A lone tryptophan sits near the C-terminus of FliS, a flagellar export chaperone from Sphingomonas, on a helical surface that mixes hydrocarbon side chains with polar and charged ones. That surface is the target of a 76-residue minibinder.

Target sequence: MFRARGYGGAGASARYRDIDVASRVEGATPHGLVAILFDELLKALEMLIVHQRQGDLARRNERQARALSILHGLEASLDFDRGGEIANSLSQIYREARRLIALGVRDGDVAPIEQARAMLADIAGAWTSIG

Starting binder: MTEEEFEKRFDEIVEEGLKGVDPDDPDDNERAAKRIVKKGRKLLKKVDDEEARKRLRIYINRQVAKALLKHMFGPR

Here is the predicted structure of the unmutated complex.
Amino acid sequence: MFRARGYGGAGASARYRDIDVASRVEGATPHGLVAILFDELLKALEMLIVHQRQGDLARRNERQARALSILHGLEASLDFDRGGEIANSLSQIYREARRLIALGVRDGDVAPIEQARAMLADIAGAWTSIG
Amino acid sequence: MTEEEFEKRFDEIVEEGLKGVDPDDPDDNERAAKRIVKKGRKLLKKVDDEEARKRLRIYINRQVAKALLKHMFGPR
């Protein structure tokens, strides 16, 4: 599911080297890598909210970029050629999260960003419970 | 149909749709997931409020993702 079948591990690993945290946790199980990505994403969103409330737009933008980078990595790990409905469902959740983050940043409103964080935390919780 | 009524009914659809599905058979899991989503989208037509329907489309995706993760990788 998280690895492209037929592409080999080296290719997938090379793609993750451009997406900070997960590429640096070698030896972790695939389940553990995704859990780390969710944790880092939720932390980035929490800091985004803090900086937005403080009016620190430069740091807010840095946290937004980090959150979007992690979301990109999570979405890129989905196997859309054989990904099935679970991959489609997760993709739609990540798309909605990006929409909500952009809306909150655009309007200077933490509420949509809090909603995105809550939605992603729900999925992260389910992910952790199966470990 | 209210959002709360939809959520309760859809959770039942998910539970029923996974009964007897072999968690180790990817094709069986995929067929079940497609049935569940299709039933959810059909049920969604009974929700009159357009904004509620938008939220419930996301709810369908959340519940399907969680249920399949638990079915395929969780305790048997």

All structures and binding effects here are model predictions, so experiments might show something different. The starting binder meets FliS mainly through its third helix, with help from its second. Each step makes one or more swaps in the working design, the best binder so far, and is judged against it.

Would p.Asn61His be expected to strengthen the binder's grip on the target?

Prediction: Yes, it strengthens binding. Asn61, on the binder's third helix, rests against the target's Ser89, Gln92 and Ile93. Histidine keeps those neighbours and adds a hydrogen bond to Ser89. Its compact, polar ring seems to suit a spot that offers both a hydroxyl and a surface to lie against. His61 joins the working design.

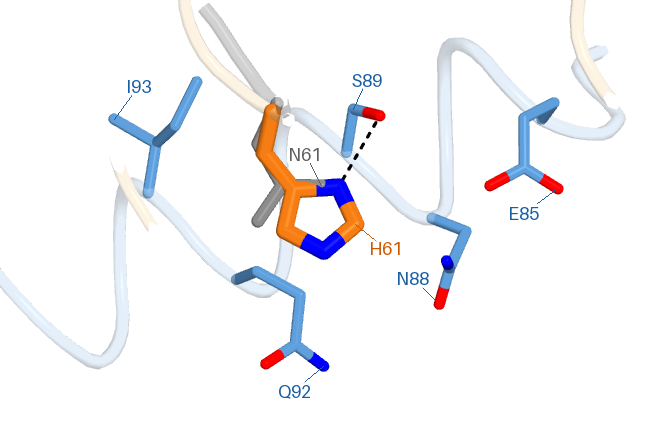
The p.Asn61His swap, with the old side chain in gray, the new in orange and target residues, including Ser89, Gln92 and Ile93, in blue. Dashes in these pictures mark polar contacts in a single prediction; the description keeps to bonds found in a majority of the models.

Does p.His61Leu improve modelled binding, or is it a liability?

Prediction: It's a severe liability. The binder can no longer be placed on FliS with confidence. Leucine has no polar atoms in its side chain to replace the hydrogen bond with the target's Ser89, and its branched shape may fit less well than a flat ring. His61 stays.

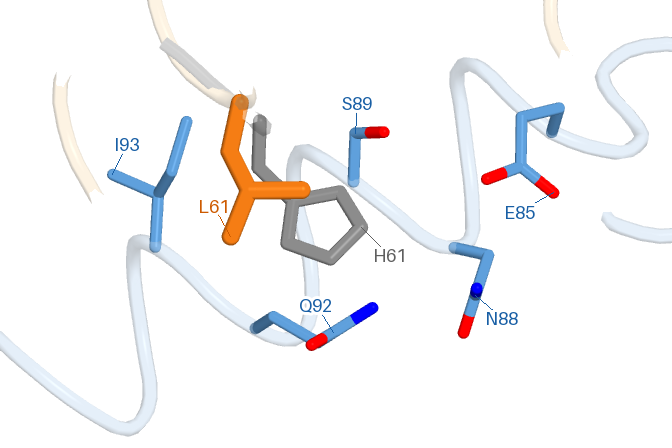
The p.His61Leu swap beside target Ser89, Gln92 and Ile93.

Rank p.Lys38Arg/p.Leu69Phe against the working design: which is predicted to bind more strongly?

Prediction: The variant appears stronger. Binder position 38, on the second helix, makes no lasting contact as lysine or arginine. On the third helix, Leu69 touches the target's Trp127 and Ile130, and phenylalanine extends that reach to Leu90 and Ala126. Fuller coverage of this nonpolar patch is the likelier explanation, though the swaps are not tested apart. Both are carried forward.

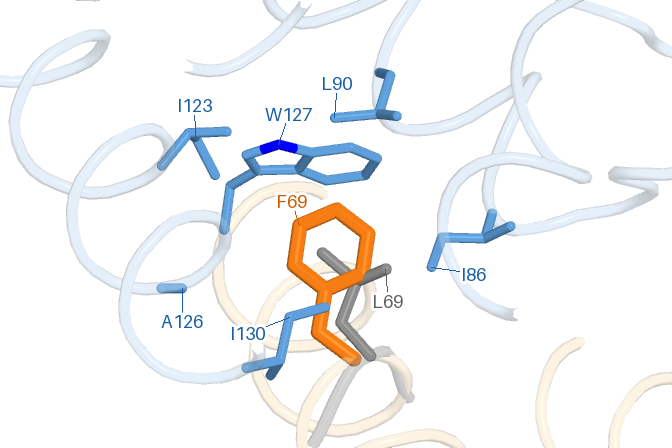
The p.Leu69Phe swap near target Leu90, Ala126, Trp127 and Ile130, with the old binder laid onto the new pose.

If you tried p.Lys34His, what outcome for binding would you anticipate?

Prediction: Essentially no change. Either side chain at this second-helix position only grazes the target's Glu85, so there seems little to gain or lose. Elsewhere, the binder's Phe69 slips away from the target's Ile130 at no evident cost. The working design keeps Lys34.

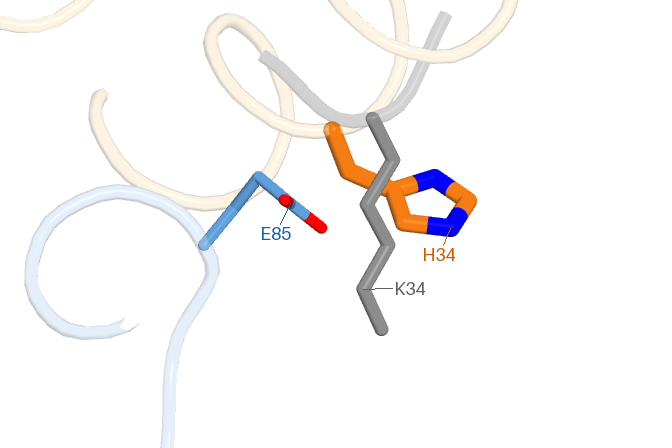
The p.Lys34His swap beside target Glu85.

How does p.Lys66Glu rate: helpful, harmful or neutral?

Prediction: It hurts badly. Lys66, on the binder's third helix, lies against the target's Asp122 and Ala126 and forms a salt bridge with the aspartate. Glutamate would set one negative charge against another, which plausibly explains why the variant has no dependable bound structure. The swap is dropped.

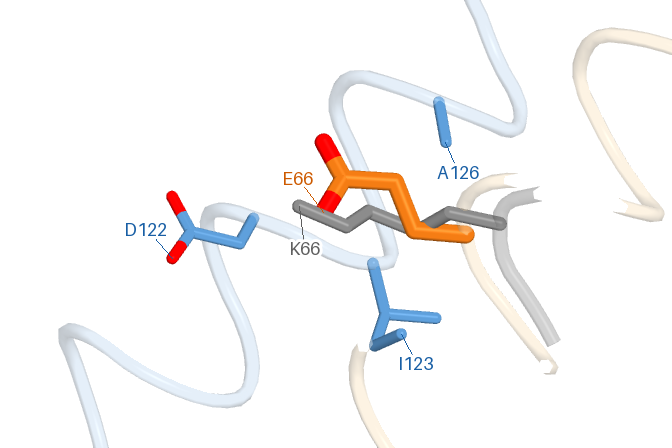
The p.Lys66Glu swap with target Asp122, Ile123 and Ala126.

Would p.Arg62Leu tighten the modelled grip?

Prediction: No, it weakens the grip greatly. The binder's Arg62, one helical turn from Lys66, also pairs with the target's Asp122, while its long side chain lies along Ile93 and Met119. Leucine offers hydrocarbon but no charge, and the variant's position on FliS becomes uncertain. The missing salt bridge is a likely cause, and Arg62 remains.

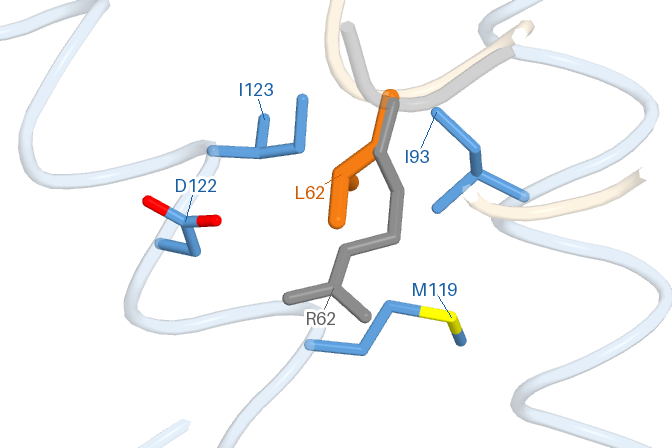
The p.Arg62Leu swap among target Ile93, Met119 and Asp122.

Does p.Val37Asn improve predicted binding, or is it a liability?

Prediction: It's a liability. Val37, on the binder's second helix, leans on the target's Glu85. Asparagine keeps that contact and adds a hydrogen bond to it, so the contacts alone do not explain the decline. Perhaps the bond fails to repay the cost of stripping water from the polar groups. Valine is kept.

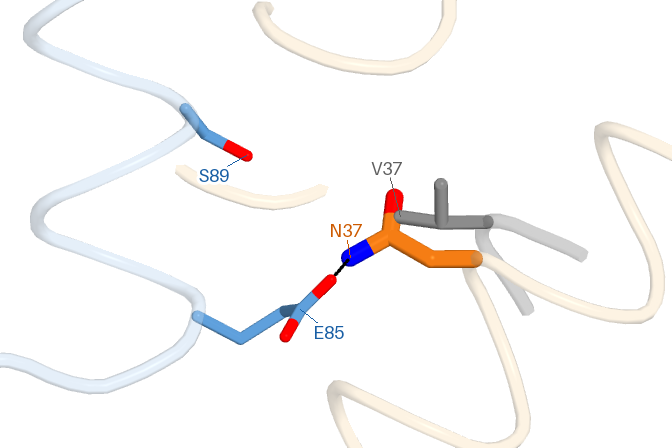
The p.Val37Asn swap near target Glu85 and Ser89.

Set p.His61Tyr against the working design: which is expected to bind more strongly?

Prediction: The working design, by a wide margin. Tyrosine still touches the target's Ser89, Gln92 and Ile93, but the hydrogen bond to Ser89 is gone. Its hydroxyl lies farther from the backbone than histidine's nitrogens do, probably too far out to serve the same partner. His61 is retained.

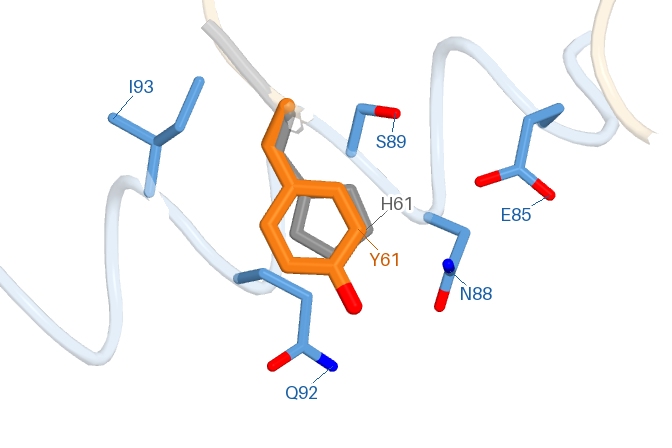
The p.His61Tyr swap facing target Ser89, Gln92 and Ile93.

What would you anticipate for binding after p.Ile58Arg/p.Phe73Tyr?

Prediction: A steep decline. On the binder's third helix, Ile58 meets the target's Glu96, and Phe73 meets the target's Ile130. Both swaps put polar groups on nonpolar positions. Arginine might in principle pair with Glu96, but no trustworthy arrangement of the complex emerges, and neither swap can be blamed individually. Both are discarded.

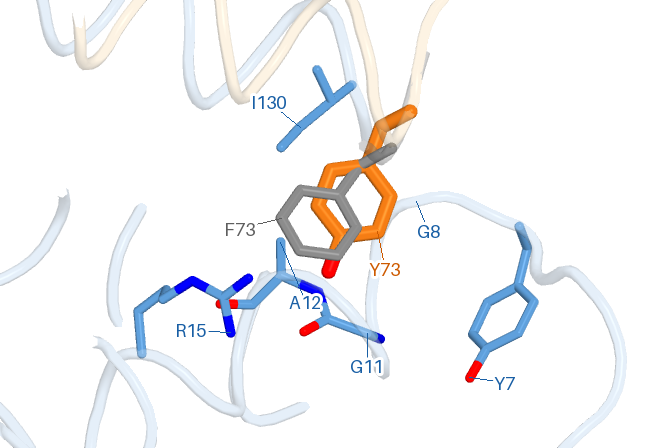
The p.Phe73Tyr swap near target Tyr7, Arg15 and Ile130, with the variant laid onto the earlier design's pose.

Rate p.His61Ala: does it help, hurt or make no difference?

Prediction: It hurts. Alanine stays in contact with the target's Ser89, Gln92 and Ile93, but its methyl group cannot form a hydrogen bond. The loss is milder than with leucine or tyrosine, which suggests that giving up the bond is costly and that ill-fitting bulk adds to the cost. The working design is unchanged.

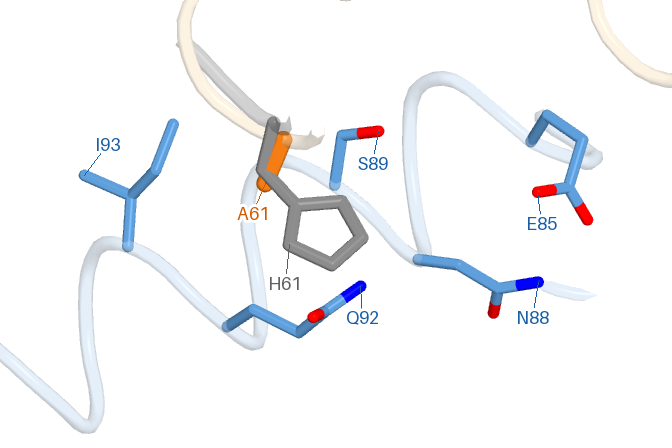
The p.His61Ala swap with target Ser89, Gln92 and Ile93.

Would p.Lys66Ala strengthen the predicted hold on FliS?

Prediction: No, it weakens the hold sharply. Alanine removes the side chain that reaches the target's Asp122 and Ala126, leaving no reliable placement for the binder. Since alanine is uncharged, repulsion is probably not the whole reason glutamate fares badly here: the lysine itself appears to matter. Lys66 stays.

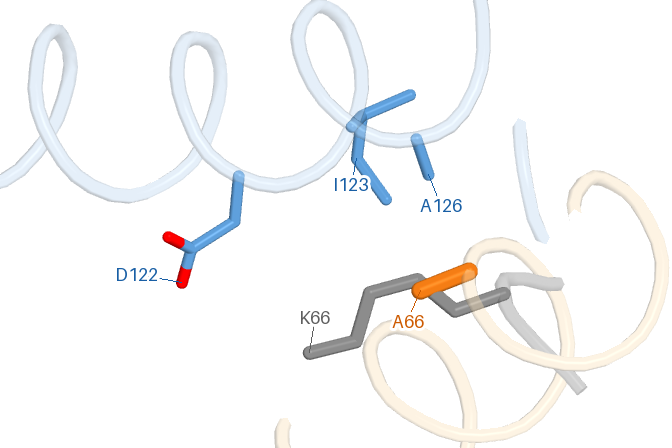
The p.Lys66Ala swap opposite target Asp122, Ile123 and Ala126.

Is p.Ile58Leu/p.His61Tyr a gain for computed binding, or a liability?

Prediction: It's a major liability. The swaps alter the binder's contact with the target's Glu96 and remove the histidine that bonds to the target's Ser89, and the resulting complex is too uncertain to read. Tyr61 alone already does great harm, so this step says little about leucine at position 58. Neither is adopted.

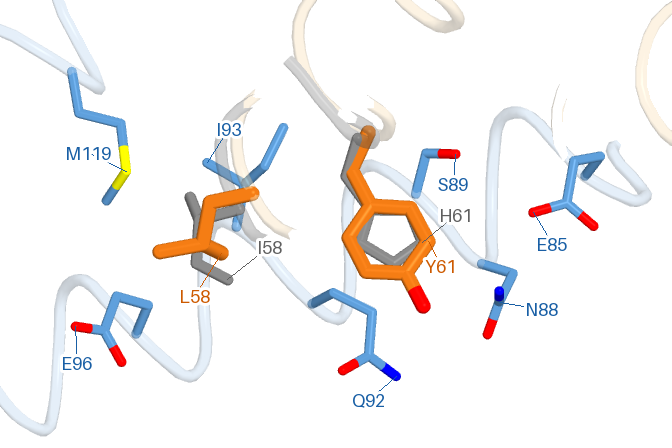
The p.Ile58Leu/p.His61Tyr swaps near target Ser89, Gln92, Ile93 and Glu96.

Rank p.Lys54Arg against the working design: which has the stronger modelled binding?

Prediction: The variant comes out ahead. Lys54, early in the binder's third helix, has no steady partner. Arginine forms a salt bridge with the target's Glu96 and lies against the target's Arg99. Its flat guanidinium group spreads its charge and can stack on another arginine, so the new contacts may outweigh the repulsion between them. Arg54 enters the working design.

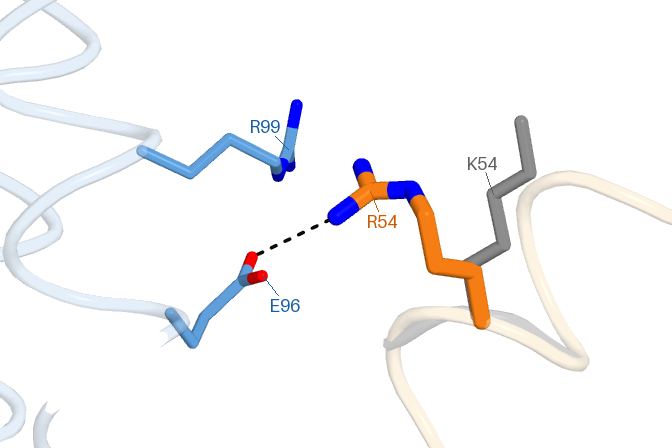
The p.Lys54Arg swap with target Glu96 and Arg99.

If you tried p.Arg62Leu again, now with Arg54 in the binder, what would you anticipate?

Prediction: A large decline. This time the contacts can be read: leucine nestles against the target's Ile93, Met119 and Ile123, but the salt bridge to Asp122 is lost. Nonpolar packing apparently cannot stand in for that charge pair. The binder keeps Arg62.

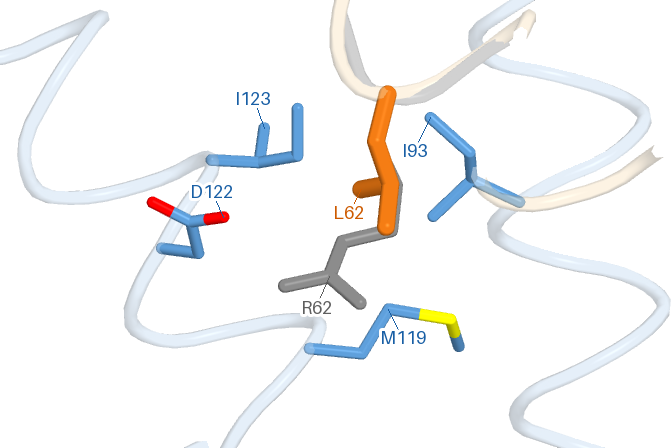
The p.Arg62Leu swap beside target Ile93, Met119, Asp122 and Ile123.

How would you rate p.Met72Val: helpful, harmful or neutral?

Prediction: It hurts. Met72, late in the binder's third helix, touches the target's Ile86, and valine loses that contact, presumably because it is too short. The distant salt bridge between binder Arg54 and target Glu96 also disappears, so the cost may not be wholly local. Methionine is retained.

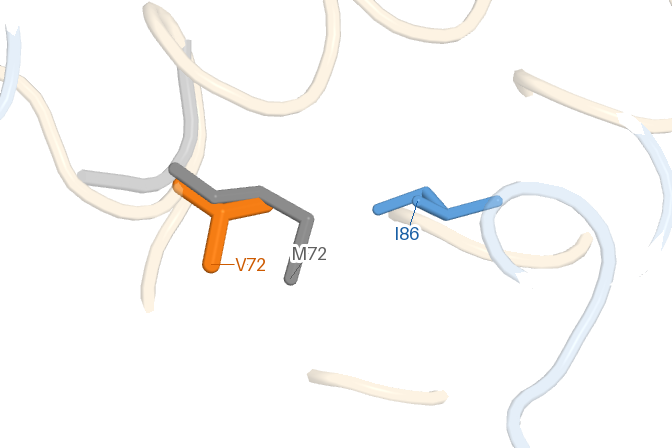
The p.Met72Val swap near target Ile86.

Would p.Ala65Phe be expected to give a firmer grip?

Prediction: Yes, it strengthens binding. Ala65, midway along the binder's third helix, only brushes the target's Ser89, Leu90 and Ile123. Phenylalanine settles against Ile86, Leu90, Ile123 and Trp127, apparently filling a hydrophobic hollow that a methyl group leaves open. The binder's neighbouring Phe69 gives up contact with the target's Ile86 and Leu90 as the new ring takes over that surface. Phe65 is carried forward.

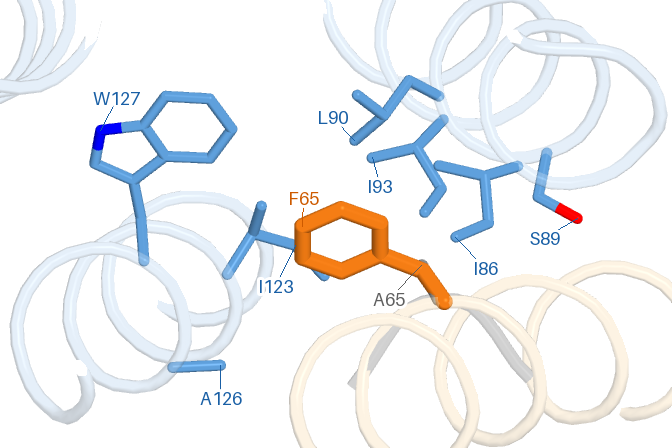
The p.Ala65Phe swap among target Ile86, Leu90, Ile123 and Trp127.

Does p.His61Tyr/p.Phe69Tyr improve predicted binding, or is it a liability?

Prediction: It's a serious liability. The binder's Tyr61 again lacks the hydrogen bond to the target's Ser89. Its Tyr69 preserves the contacts with target Ala126, Trp127 and Ile130 and gains a hydrogen bond to target His31. Tyr61 could account for the loss alone, and the new bond does not rescue the pair. Both swaps are set aside.

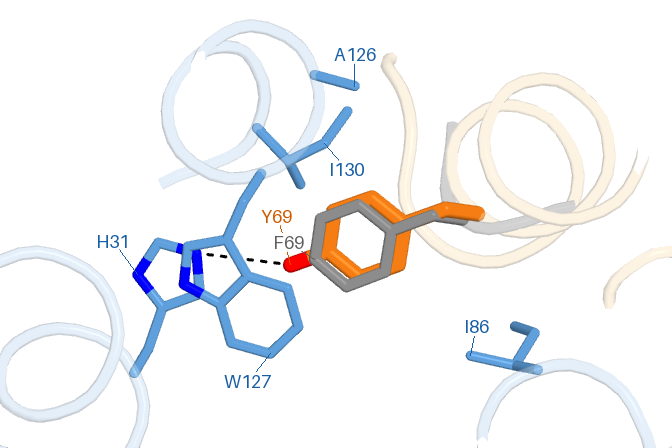
The p.Phe69Tyr swap with target His31, Ala126, Trp127 and Ile130.

Compare p.Phe65Trp with the working design: which is predicted to bind more strongly?

Prediction: Neither; they look equivalent. Tryptophan meets the same target residues as phenylalanine: Ile86, Leu90, Ile123 and Trp127. The binder's Glu30 and Ala33 gain contact with Ile86, and Glu30 bonds to that residue's backbone while easing away from the charge of target Glu85. Meanwhile, binder His61 loses touch with target Ile93. The hollow seems to accept the larger ring without net benefit, so Phe65 stays.

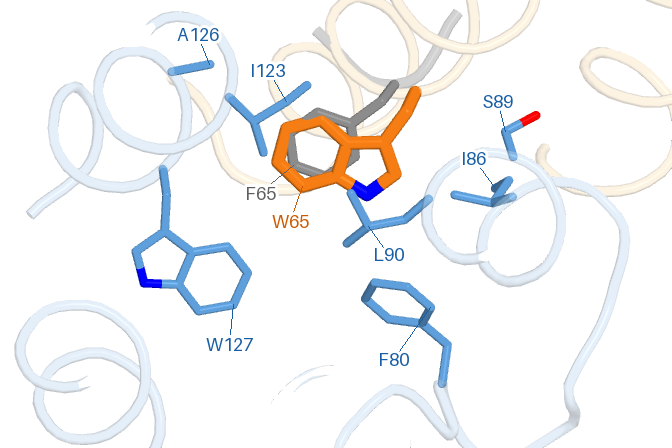
The p.Phe65Trp swap surrounded by target Ile86, Leu90, Ile123 and Trp127.

What outcome for binding would you expect from p.Arg54Gly/p.Phe69Tyr?

Prediction: A sharp decline. In the current working design, Arg54 rests on the target's Arg99, though it no longer bridges to Glu96. Glycine removes that contact and may also loosen the helix. Binder Tyr69 again bonds to the target's His31 while keeping its packing. Tyr69 is never tested alone, so the blame cannot be divided, and neither swap is kept.

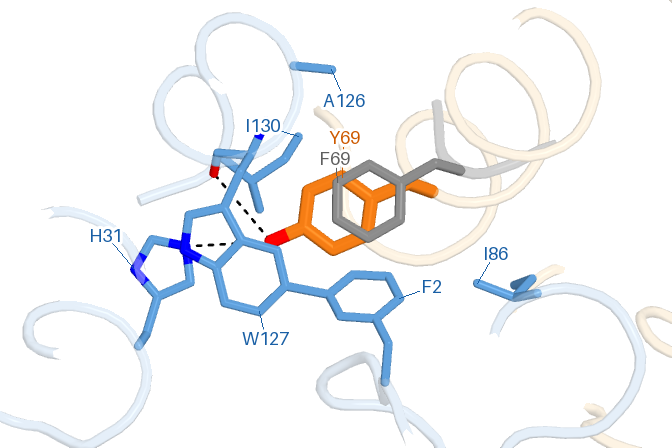
The p.Phe69Tyr swap near target Phe2, His31, Trp127 and Ile130.

The best design overall carries p.Lys38Arg/p.Lys54Arg/p.Asn61His/p.Ala65Phe/p.Leu69Phe. It is predicted to bind far better than the starting binder, and its interface is modelled with confidence.

Final binder: MTEEEFEKRFDEIVEEGLKGVDPDDPDDNERAAKRIVRKGRKLLKKVDDEEARRRLRIYIHRQVFKALFKHMFGPR

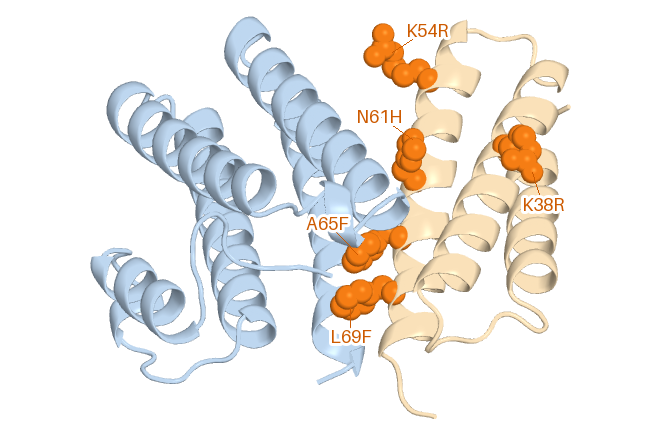
The whole final complex, with the target in pale blue, the binder in pale orange and the side chains that differ from the start as orange spheres.

What does FliS want from a binder?

The predictions favor a helix that combines aromatic packing with well-placed polar groups. Rings at binder positions 65 and 69 cover the nonpolar patch around the target's Trp127. Phenylalanine and tryptophan serve about equally at 65, while the support for Phe69 comes from a paired swap. Binder Arg62 and Lys66 supply positive charge to the target's Asp122, and histidine at 61 offers a compact hydrogen-bonding partner for the target's Ser89.

Around this core, the favored binder residues are arginine at 54, near target Glu96 and Arg99, methionine at 72, reaching target Ile86, and valine at 37, against target Glu85. Binder Ile58 and Phe73 also make contact, though their individual worth is untested.

The predictions argue against removing either positive charge beside Asp122, replacing His61 with leucine, tyrosine or alanine, or shortening Met72 to valine. They also caution against trusting a hydrogen bond for its own sake: the one from binder His61 accompanies a gain in predicted binding, while the one from binder Asn37 accompanies a loss.